Designing a nanobody against a head decoration protein

The target is a head decoration protein from Eubacteriales: MANLVEKREFTPKKFYAGEFPVVTDTGTAGKEIAQYDMIMSVTDSTSGAVTLEPATTAGIANVVGIAVNAAKAEEPVVYIMTGEVFADAVNIGAVDAAAAKAALRKLSIFLK

The starting nanobody, numbered sequentially along its chain, is: EVQLVESGGGLVQPGGSLRLSCAASGFLIRNNLMSWVRQAPGKGLEWIGVISVRGNTAYNPSLKSLVTISRDNSKNTLYLQMNSLRAEDTATYYCARFNVELLGLYGDGFDIWGQGTTVTVSS

Structure prediction before any mutation:
Amino acid sequence: MANLVEKREFTPKKFYAGEFPVVTDTGTAGKEIAQYDMIMSVTDSTSGAVTLEPATTAGIANVVGIAVNAAKAEEPVVYIMTGEVFADAVNIGAVDAAAAKAALRKLSIFLK
Amino acid sequence: EVQLVESGGGLVQPGGSLRLSCAASGFLIRNNLMSWVRQAPGKGLEWIGVISVRGNTAYNPSLKSLVTISRDNSKNTLYLQMNSLRAEDTATYYCARFNVELLGLYGDGFDIWGQGTTVTVSS
């Protein structure tokens, strides 16, 4: 059977909106995270272990970026720390849009 | 010109240990997210873990106690240390470069793959 050459279309993801450099890091999900969730760090008061969770209004000061992959609890998460992204692609949950924009702007994540 | 080459696979008894190497050429591993991925015979790909540009790691929870990812930036080489190996860990092991901008095009966002090294765990 001959291998067919498949043209792979590159469709720009609706997430990345510009040329600002994307800096990334990784961490462990503390609970389920959806792709493109705005995420916050959570530190266990007993063990000192740091995990990542979908951001909440209470945790807005601990926002660290936006997840690029979905993860179940305990699974790896890769996230952007900086970049230009479309606002409508980011999952901010119940966080007020202006508050989310301000928190992300402090990281050098620019919502477009 | 960009290449990843895995080595160090082979036959190991249950309970044994093995260290895999992945030599990179054409790019610097210190500037990239790097991962190990495995595929057991007849199964899909399984993400083992990732090491970030900053040296932080995260692991598949089913493997976390058995594996350690490290790198030697001066040798441009990624490592996977595996301990307490079980028959179900028999697989082809790949190193791969994660490209966050390509996630969704290639499923797990891996744009450069090695050819793999085979680990067989059998008594």

All structures and binding outcomes here are computed predictions, not measurements.

Is L33V good or bad for binding? Very bad, the prediction says, compared with the starting design, which is our reference until something beats it. The binder's Leu33, in CDR1, rests against the target's Thr24. With valine there, no reliable bound arrangement emerges. Valine is shorter and branches closer to the backbone, so it may be unable to reach the surface that leucine covers.

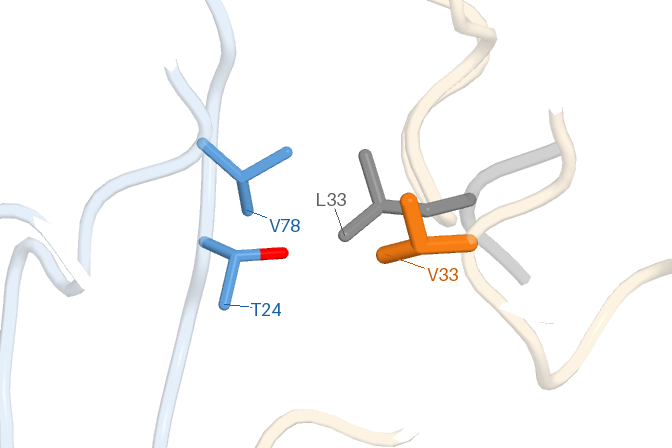
L33V beside target Thr24 and Val78, with the old side chain in gray, the new one in orange and target residues in blue. Throughout, dashed lines are the polar contacts of just the one model drawn; the text counts only contacts that most of the models share.

Imagine a binder that differs from the reference only by L105D. How would its affinity compare? It is predicted to be roughly unchanged, and leucine stays. Leu105, in CDR3, lies against the target's Phe10, whereas aspartate only grazes the target's Thr11. Giving up that hydrophobic contact seems to cost little.

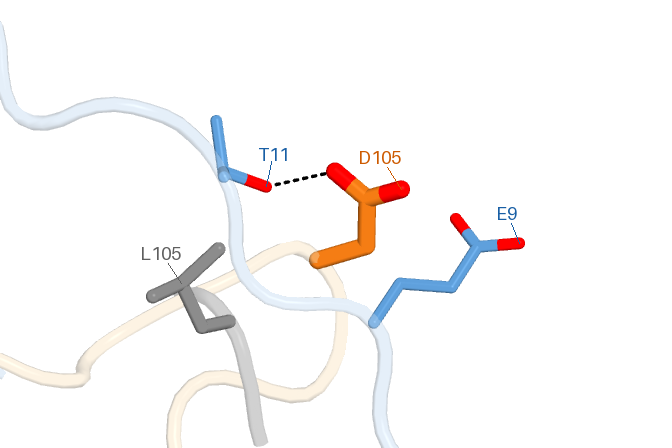
L105D near target Glu9 and Thr11, with the old binder overlaid on the new pose.

If the reference acquires G104D, which way does binding move? Upward, according to the prediction, and this variant becomes the reference. Gly104, in CDR3, has no lasting contact with the target, while aspartate lightly touches the target's Lys13 and Tyr36. A negative charge near the lysine could help even without close packing, and replacing glycine may also steady the loop.

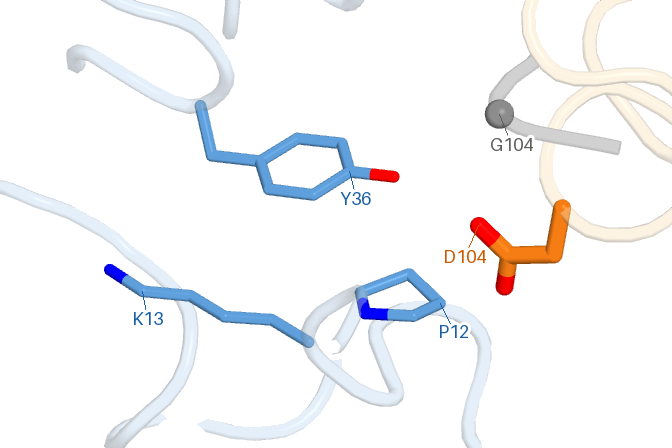
G104D near target Pro12, Lys13 and Tyr36, with the old binder overlaid on the new pose.

True or false: the R54K variant and the reference bind about equally? False, as the variant is predicted to bind far worse. Arg54, in CDR2, lies against the target's Asp25 and forms a salt bridge with it. Lysine instead meets the target's Met81, and the binder shifts position. Positive charge alone appears insufficient, perhaps because the pairing needs arginine's reach and its flat, hydrogen-bonding guanidinium group.

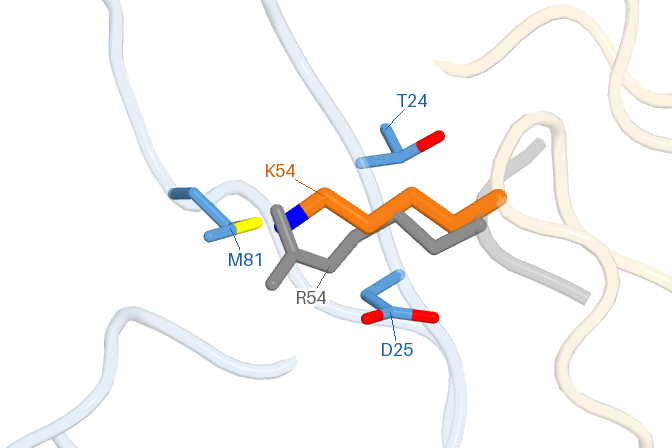
R54K with target Thr24, Asp25 and Met81.

Would D104P be preferred over the reference for engaging the target? No, the reference is expected to bind better. Proline keeps aspartate's faint contact with the target's Tyr36 and skims its Thr11, Pro12 and Gln35, but no longer touches Lys13. It removes the charge and restricts the CDR3 backbone, and either change could account for the loss.

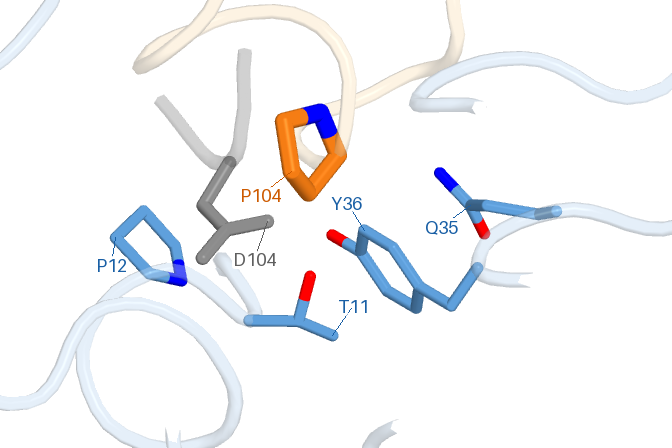
D104P near target Thr11, Pro12, Gln35 and Tyr36, with the old binder overlaid on the new pose.

Is D104L predicted to improve on the reference? No, it is a step backward. Where aspartate makes only light contact, leucine nestles against the target's aromatic Phe15, Tyr16 and Tyr36. But the binder moves: its framework Trp47 leaves the target's Val78, and its Val100 loses a backbone hydrogen bond to the target's Tyr16. The new packing seems to come at the expense of more useful contacts elsewhere.

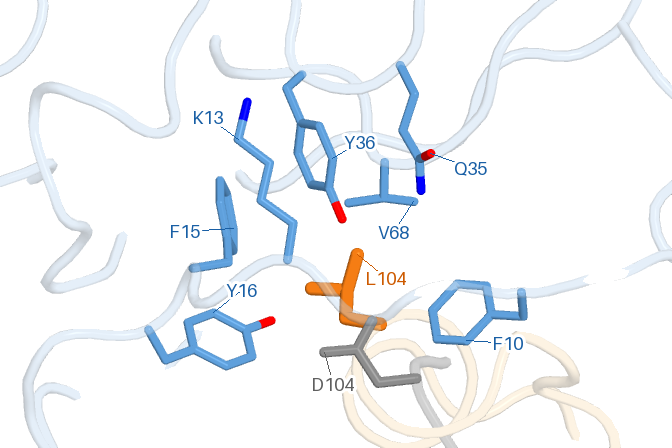
D104L among target residues including Lys13, Phe15, Tyr16 and Tyr36.

Is Y59W good or bad for binding? Bad, in the computed comparison. Tyr59, in CDR2, only brushes the target's Glu74 and Pro76, and the larger tryptophan does no more. Elsewhere, the binder's Asp108 comes close to the target's Glu6. Repulsion between those acids may contribute, but the contacts at position 59 do not explain the result.

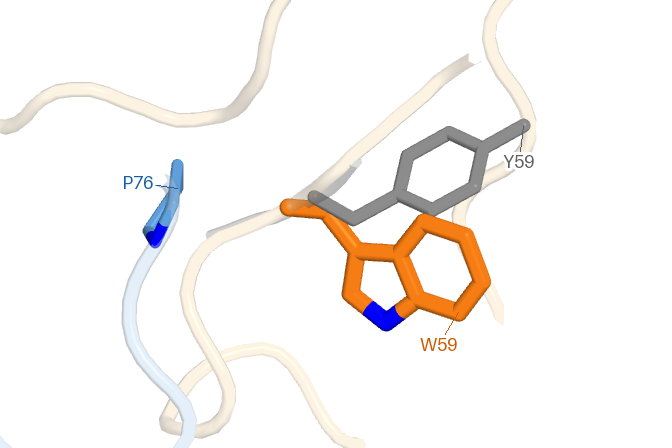
Y59W beside target Pro76.

Picture the reference with D104K as its only change. How would the affinity compare? The predicted affinity is much lower. Lysine gives up aspartate's light contacts with the target's Lys13 and Tyr36 and finds no stable partner. The binder shifts, and its Leu33 gains a contact with the target's Val78. A positive charge may be unwelcome near Lys13, which would fit aspartate faring best, the neutral residues worse and lysine suffering a large loss.

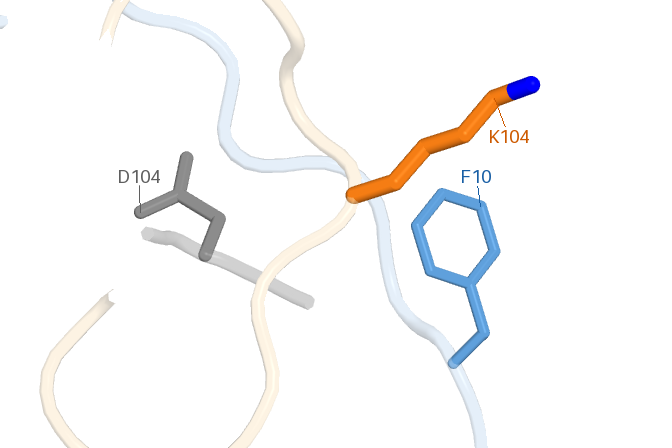
D104K near target Phe10, with the old binder overlaid on the new pose.

Suppose the reference gains T57Y. Where does binding go? Sharply downward, in the prediction. Threonine and tyrosine at this CDR2 position both make only glancing contact with the target's Thr26, and the binder's Asp104 even settles more closely against the target's Lys13. These contacts do not account for so large a drop. Possibly the loop's shape depends on the small, branched threonine.

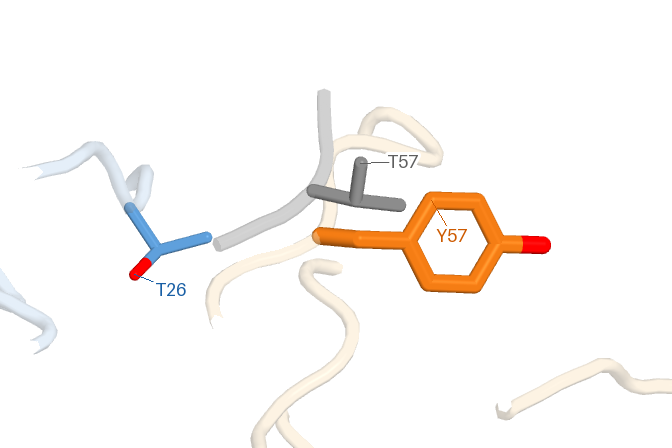
T57Y beside target Thr26.

The D104I variant and the reference bind about equally: true or false? False, since modelled binding is weaker. Isoleucine trades aspartate's light contacts for packing against the target's Phe15 and Tyr16. As with leucine, the binder's Trp47 loses the target's Val78, and its Val100 loses the backbone hydrogen bond to Tyr16. Seeing the same trade twice suggests that a branched hydrophobic side chain here pulls the interface out of alignment.

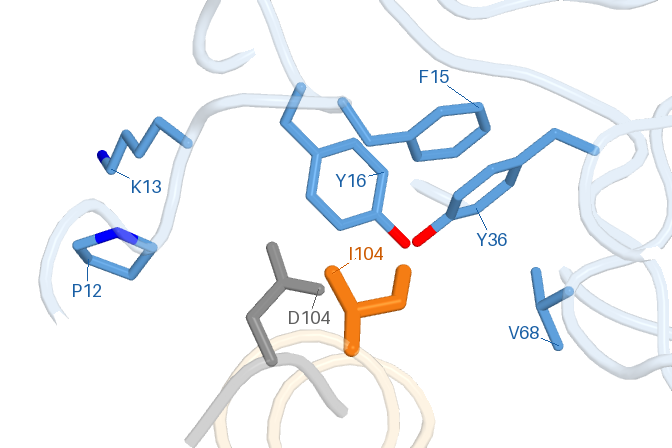
D104I among target residues including Lys13, Phe15, Tyr16 and Tyr36.

Would V100L be a better choice than the reference? No, the reference is predicted to bind far better. Val100, in CDR3, fits against the target's Thr24 and Val68 while its backbone hydrogen bonds to the target's Tyr16. The leucine variant cannot be placed on the target with confidence. An extra carbon and a different branch point may be enough to spoil a snug fit.

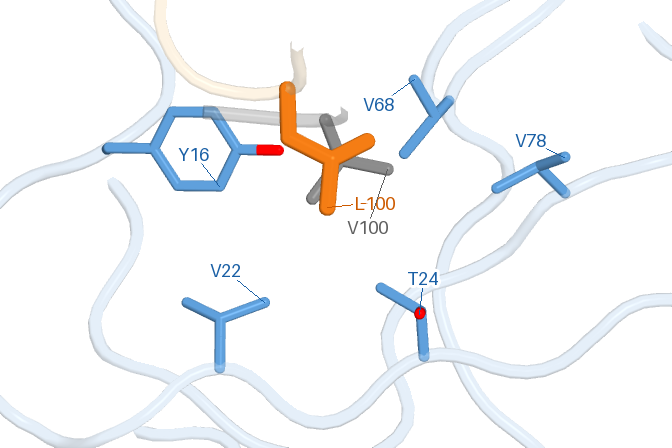
V100L with target Tyr16, Val22, Thr24, Val68 and Val78.

Does the prediction rate A58L as an improvement? No, as a large step backward. Ala58, in CDR2, tucks against the target's Gly27 and Pro76, and leucine leaves the binder without a dependable binding position. Contact between alanine and glycine implies that the chains come very close, probably leaving room for little more than a methyl group.

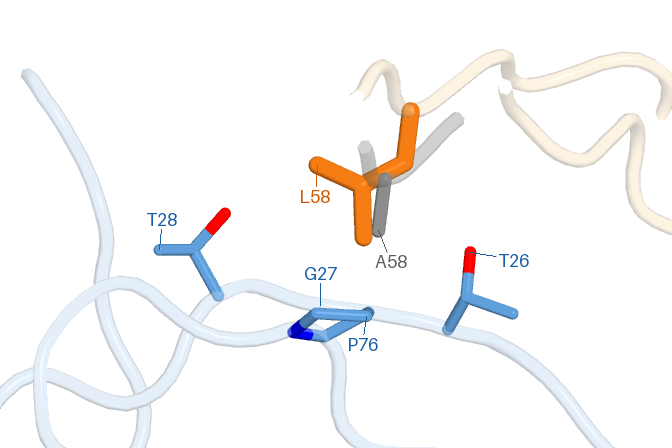
A58L with target Thr26, Gly27, Thr28 and Pro76.

Is R54I good or bad for binding? It is predicted to be very bad. Isoleucine cannot replace the salt bridge from the binder's Arg54 to the target's Asp25, and no convincing complex results. Together with the lysine round, this suggests that the CDR2 position needs both the charge and the shape of arginine.

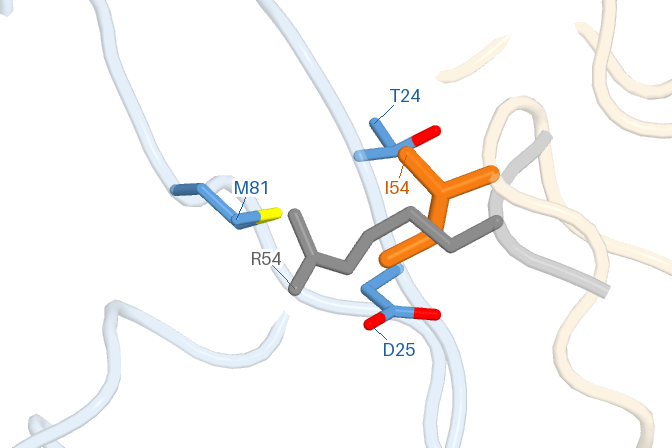
R54I with target Thr24, Asp25 and Met81.

Imagine changing the reference only by E101F. How would its affinity compare? Predicted affinity is higher, so Phe101 joins Asp104 in the reference. Glu101, in CDR3, hardly touches the target's Tyr16, whereas phenylalanine presses against both Tyr16 and Val22. An aromatic ring plausibly suits that nonpolar patch better than a carboxylate does. The binder's Leu33 also picks up the target's Val78, and its Asp104 gains a hydrogen bond to the target's Gln35, so the benefit may extend beyond the ring.

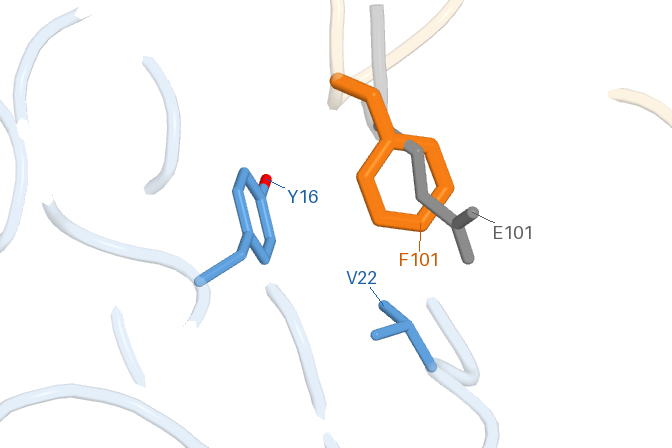
E101F with target Tyr16 and Val22.

If the reference takes on S52Y, which way does binding move? Steeply downward, by the computed result. Ser52, in CDR2, hydrogen bonds to the target's Asp25 and sits close against Asp25 and Thr26. With tyrosine, no trustworthy bound arrangement is found. Tyrosine also has a hydroxyl, but carries it at the end of a bulky ring that probably cannot fit here.

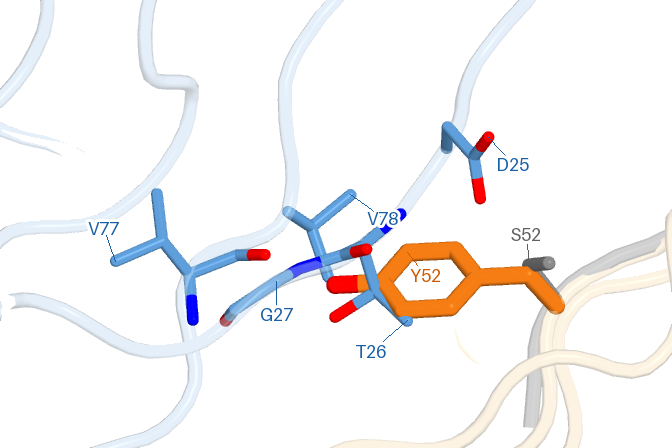
S52Y near target Asp25, Thr26, Gly27, Val77 and Val78, with the variant overlaid on the earlier design's pose.

True or false: V100Y leaves binding about where it is? False, because the variant is expected to bind far worse. Tyrosine lies against the target's Tyr16, Val22 and Thr24, but lacks valine's backbone hydrogen bond to Tyr16 and its contact with Val68. The binder's neighboring Phe101 also loses the target's Val22. As in the V100L round, a larger side chain seems to disrupt a site that valine already fills well.

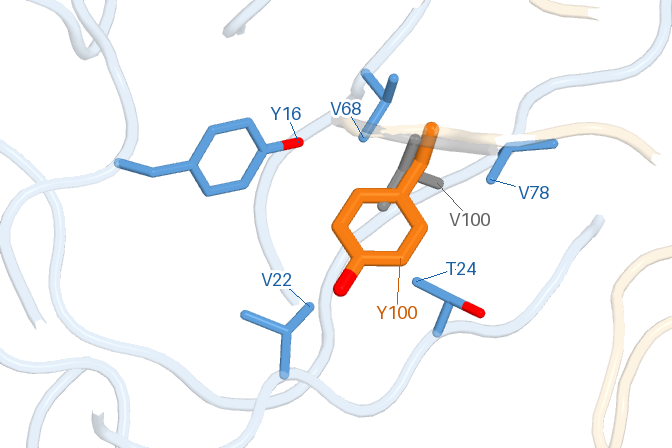
V100Y with target Tyr16, Val22, Thr24, Val68 and Val78.

Would L103F be preferred over the reference? No, neither is predicted to bind better, and the reference stands. Leu103, in CDR3, leans on the target's Val68 and Asn69. Phenylalanine keeps those contacts and extends to the target's Gln35. There appears to be room for the ring, but no clear reward for covering more surface.

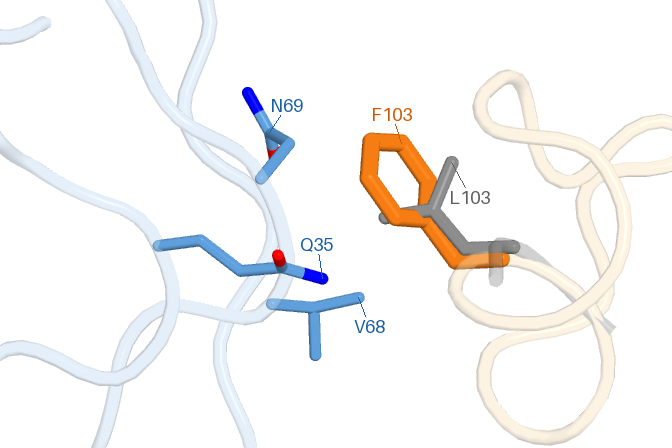
L103F with target Gln35, Val68 and Asn69.

Is L105E expected to be an improvement? No, it comes out roughly equal and is not carried forward. Glutamate gives up leucine's packing against the target's Phe10 and merely skims the target's Gln35. Both acidic substitutions at this CDR3 position are tolerated, which suggests that the Phe10 contact is dispensable.

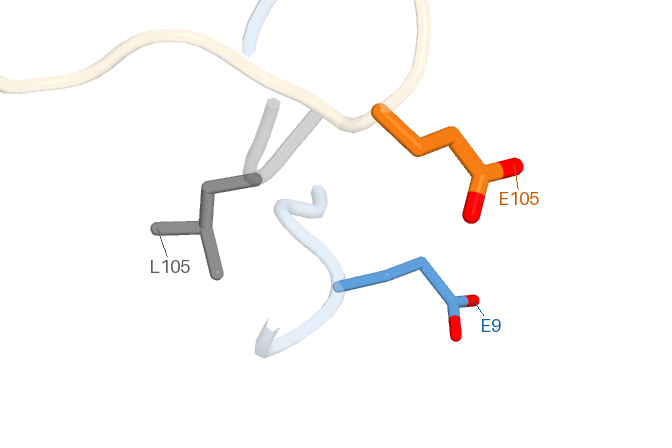
L105E near target Glu9, with the old binder overlaid on the new pose.

Suppose the reference acquires L103V. Which way does binding go? Upward, in the prediction, making this variant the new reference. Leucine packs against the target's Val68 and Asn69, while valine only brushes the target's Gln35 and Val68. Reduced contact does not itself explain a gain. The smaller, branched side chain may favor a CDR3 shape that lets its neighbors sit better.

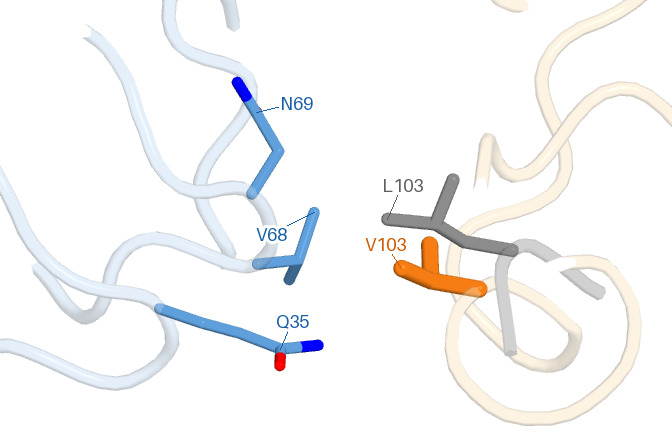
L103V with target Gln35, Val68 and Asn69.

The best design overall carries E101F/L103V/G104D and is predicted to bind far better than the start, with a confidently modelled interface. Its sequence is: EVQLVESGGGLVQPGGSLRLSCAASGFLIRNNLMSWVRQAPGKGLEWIGVISVRGNTAYNPSLKSLVTISRDNSKNTLYLQMNSLRAEDTATYYCARFNVFLVDLYGDGFDIWGQGTTVTVSS

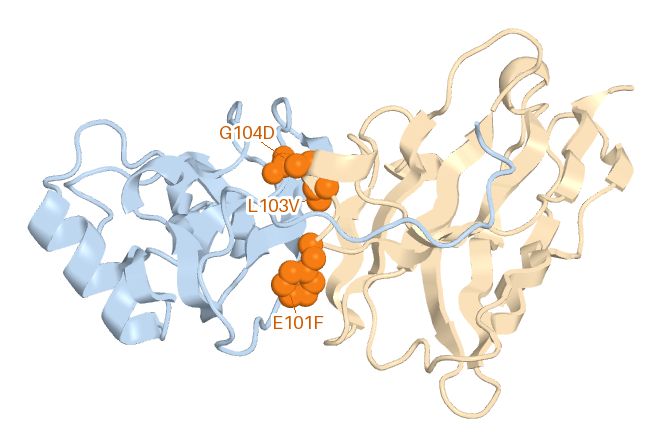
The whole final complex, with the target in pale blue, the binder in pale orange and the side chains that differ from the start as orange spheres.

So what does this target want from a binder? Along its strand from Thr24 to Gly27, the predictions favor a close and specific fit. The binder's Ser52, Arg54 and Asn56 surround the target's Asp25 with hydrogen bonds and a salt bridge, with a small polar residue preferred at 52 and arginine itself at 54. Leucine's reach is favored at binder position 33 and alanine's small size at 58. The binder's Thr57 and Tyr59 are worth keeping despite their faint contacts. Its Trp47, Val50, Pro61 and Phe98 add packing, although these, like Asn56, go untested.

In CDR3, the predictions favor a compact valine at 100 with its backbone bonded to the target's Tyr16, and an aromatic ring at 101 against the target's Tyr16 and Val22. They prefer valine to larger hydrophobic residues at 103. At 104 they favor aspartate, which in the final design lies against the target's Lys13 and hydrogen bonds to its Gln35 and Tyr36. Binder position 105 accepts leucine or either acid. The changes to avoid, on these predictions, are extra bulk at binder positions 52, 57, 58 and 100, shortening Leu33, replacing Arg54, and swapping Asp104 for a positive or hydrophobic residue, even one that makes more contact locally.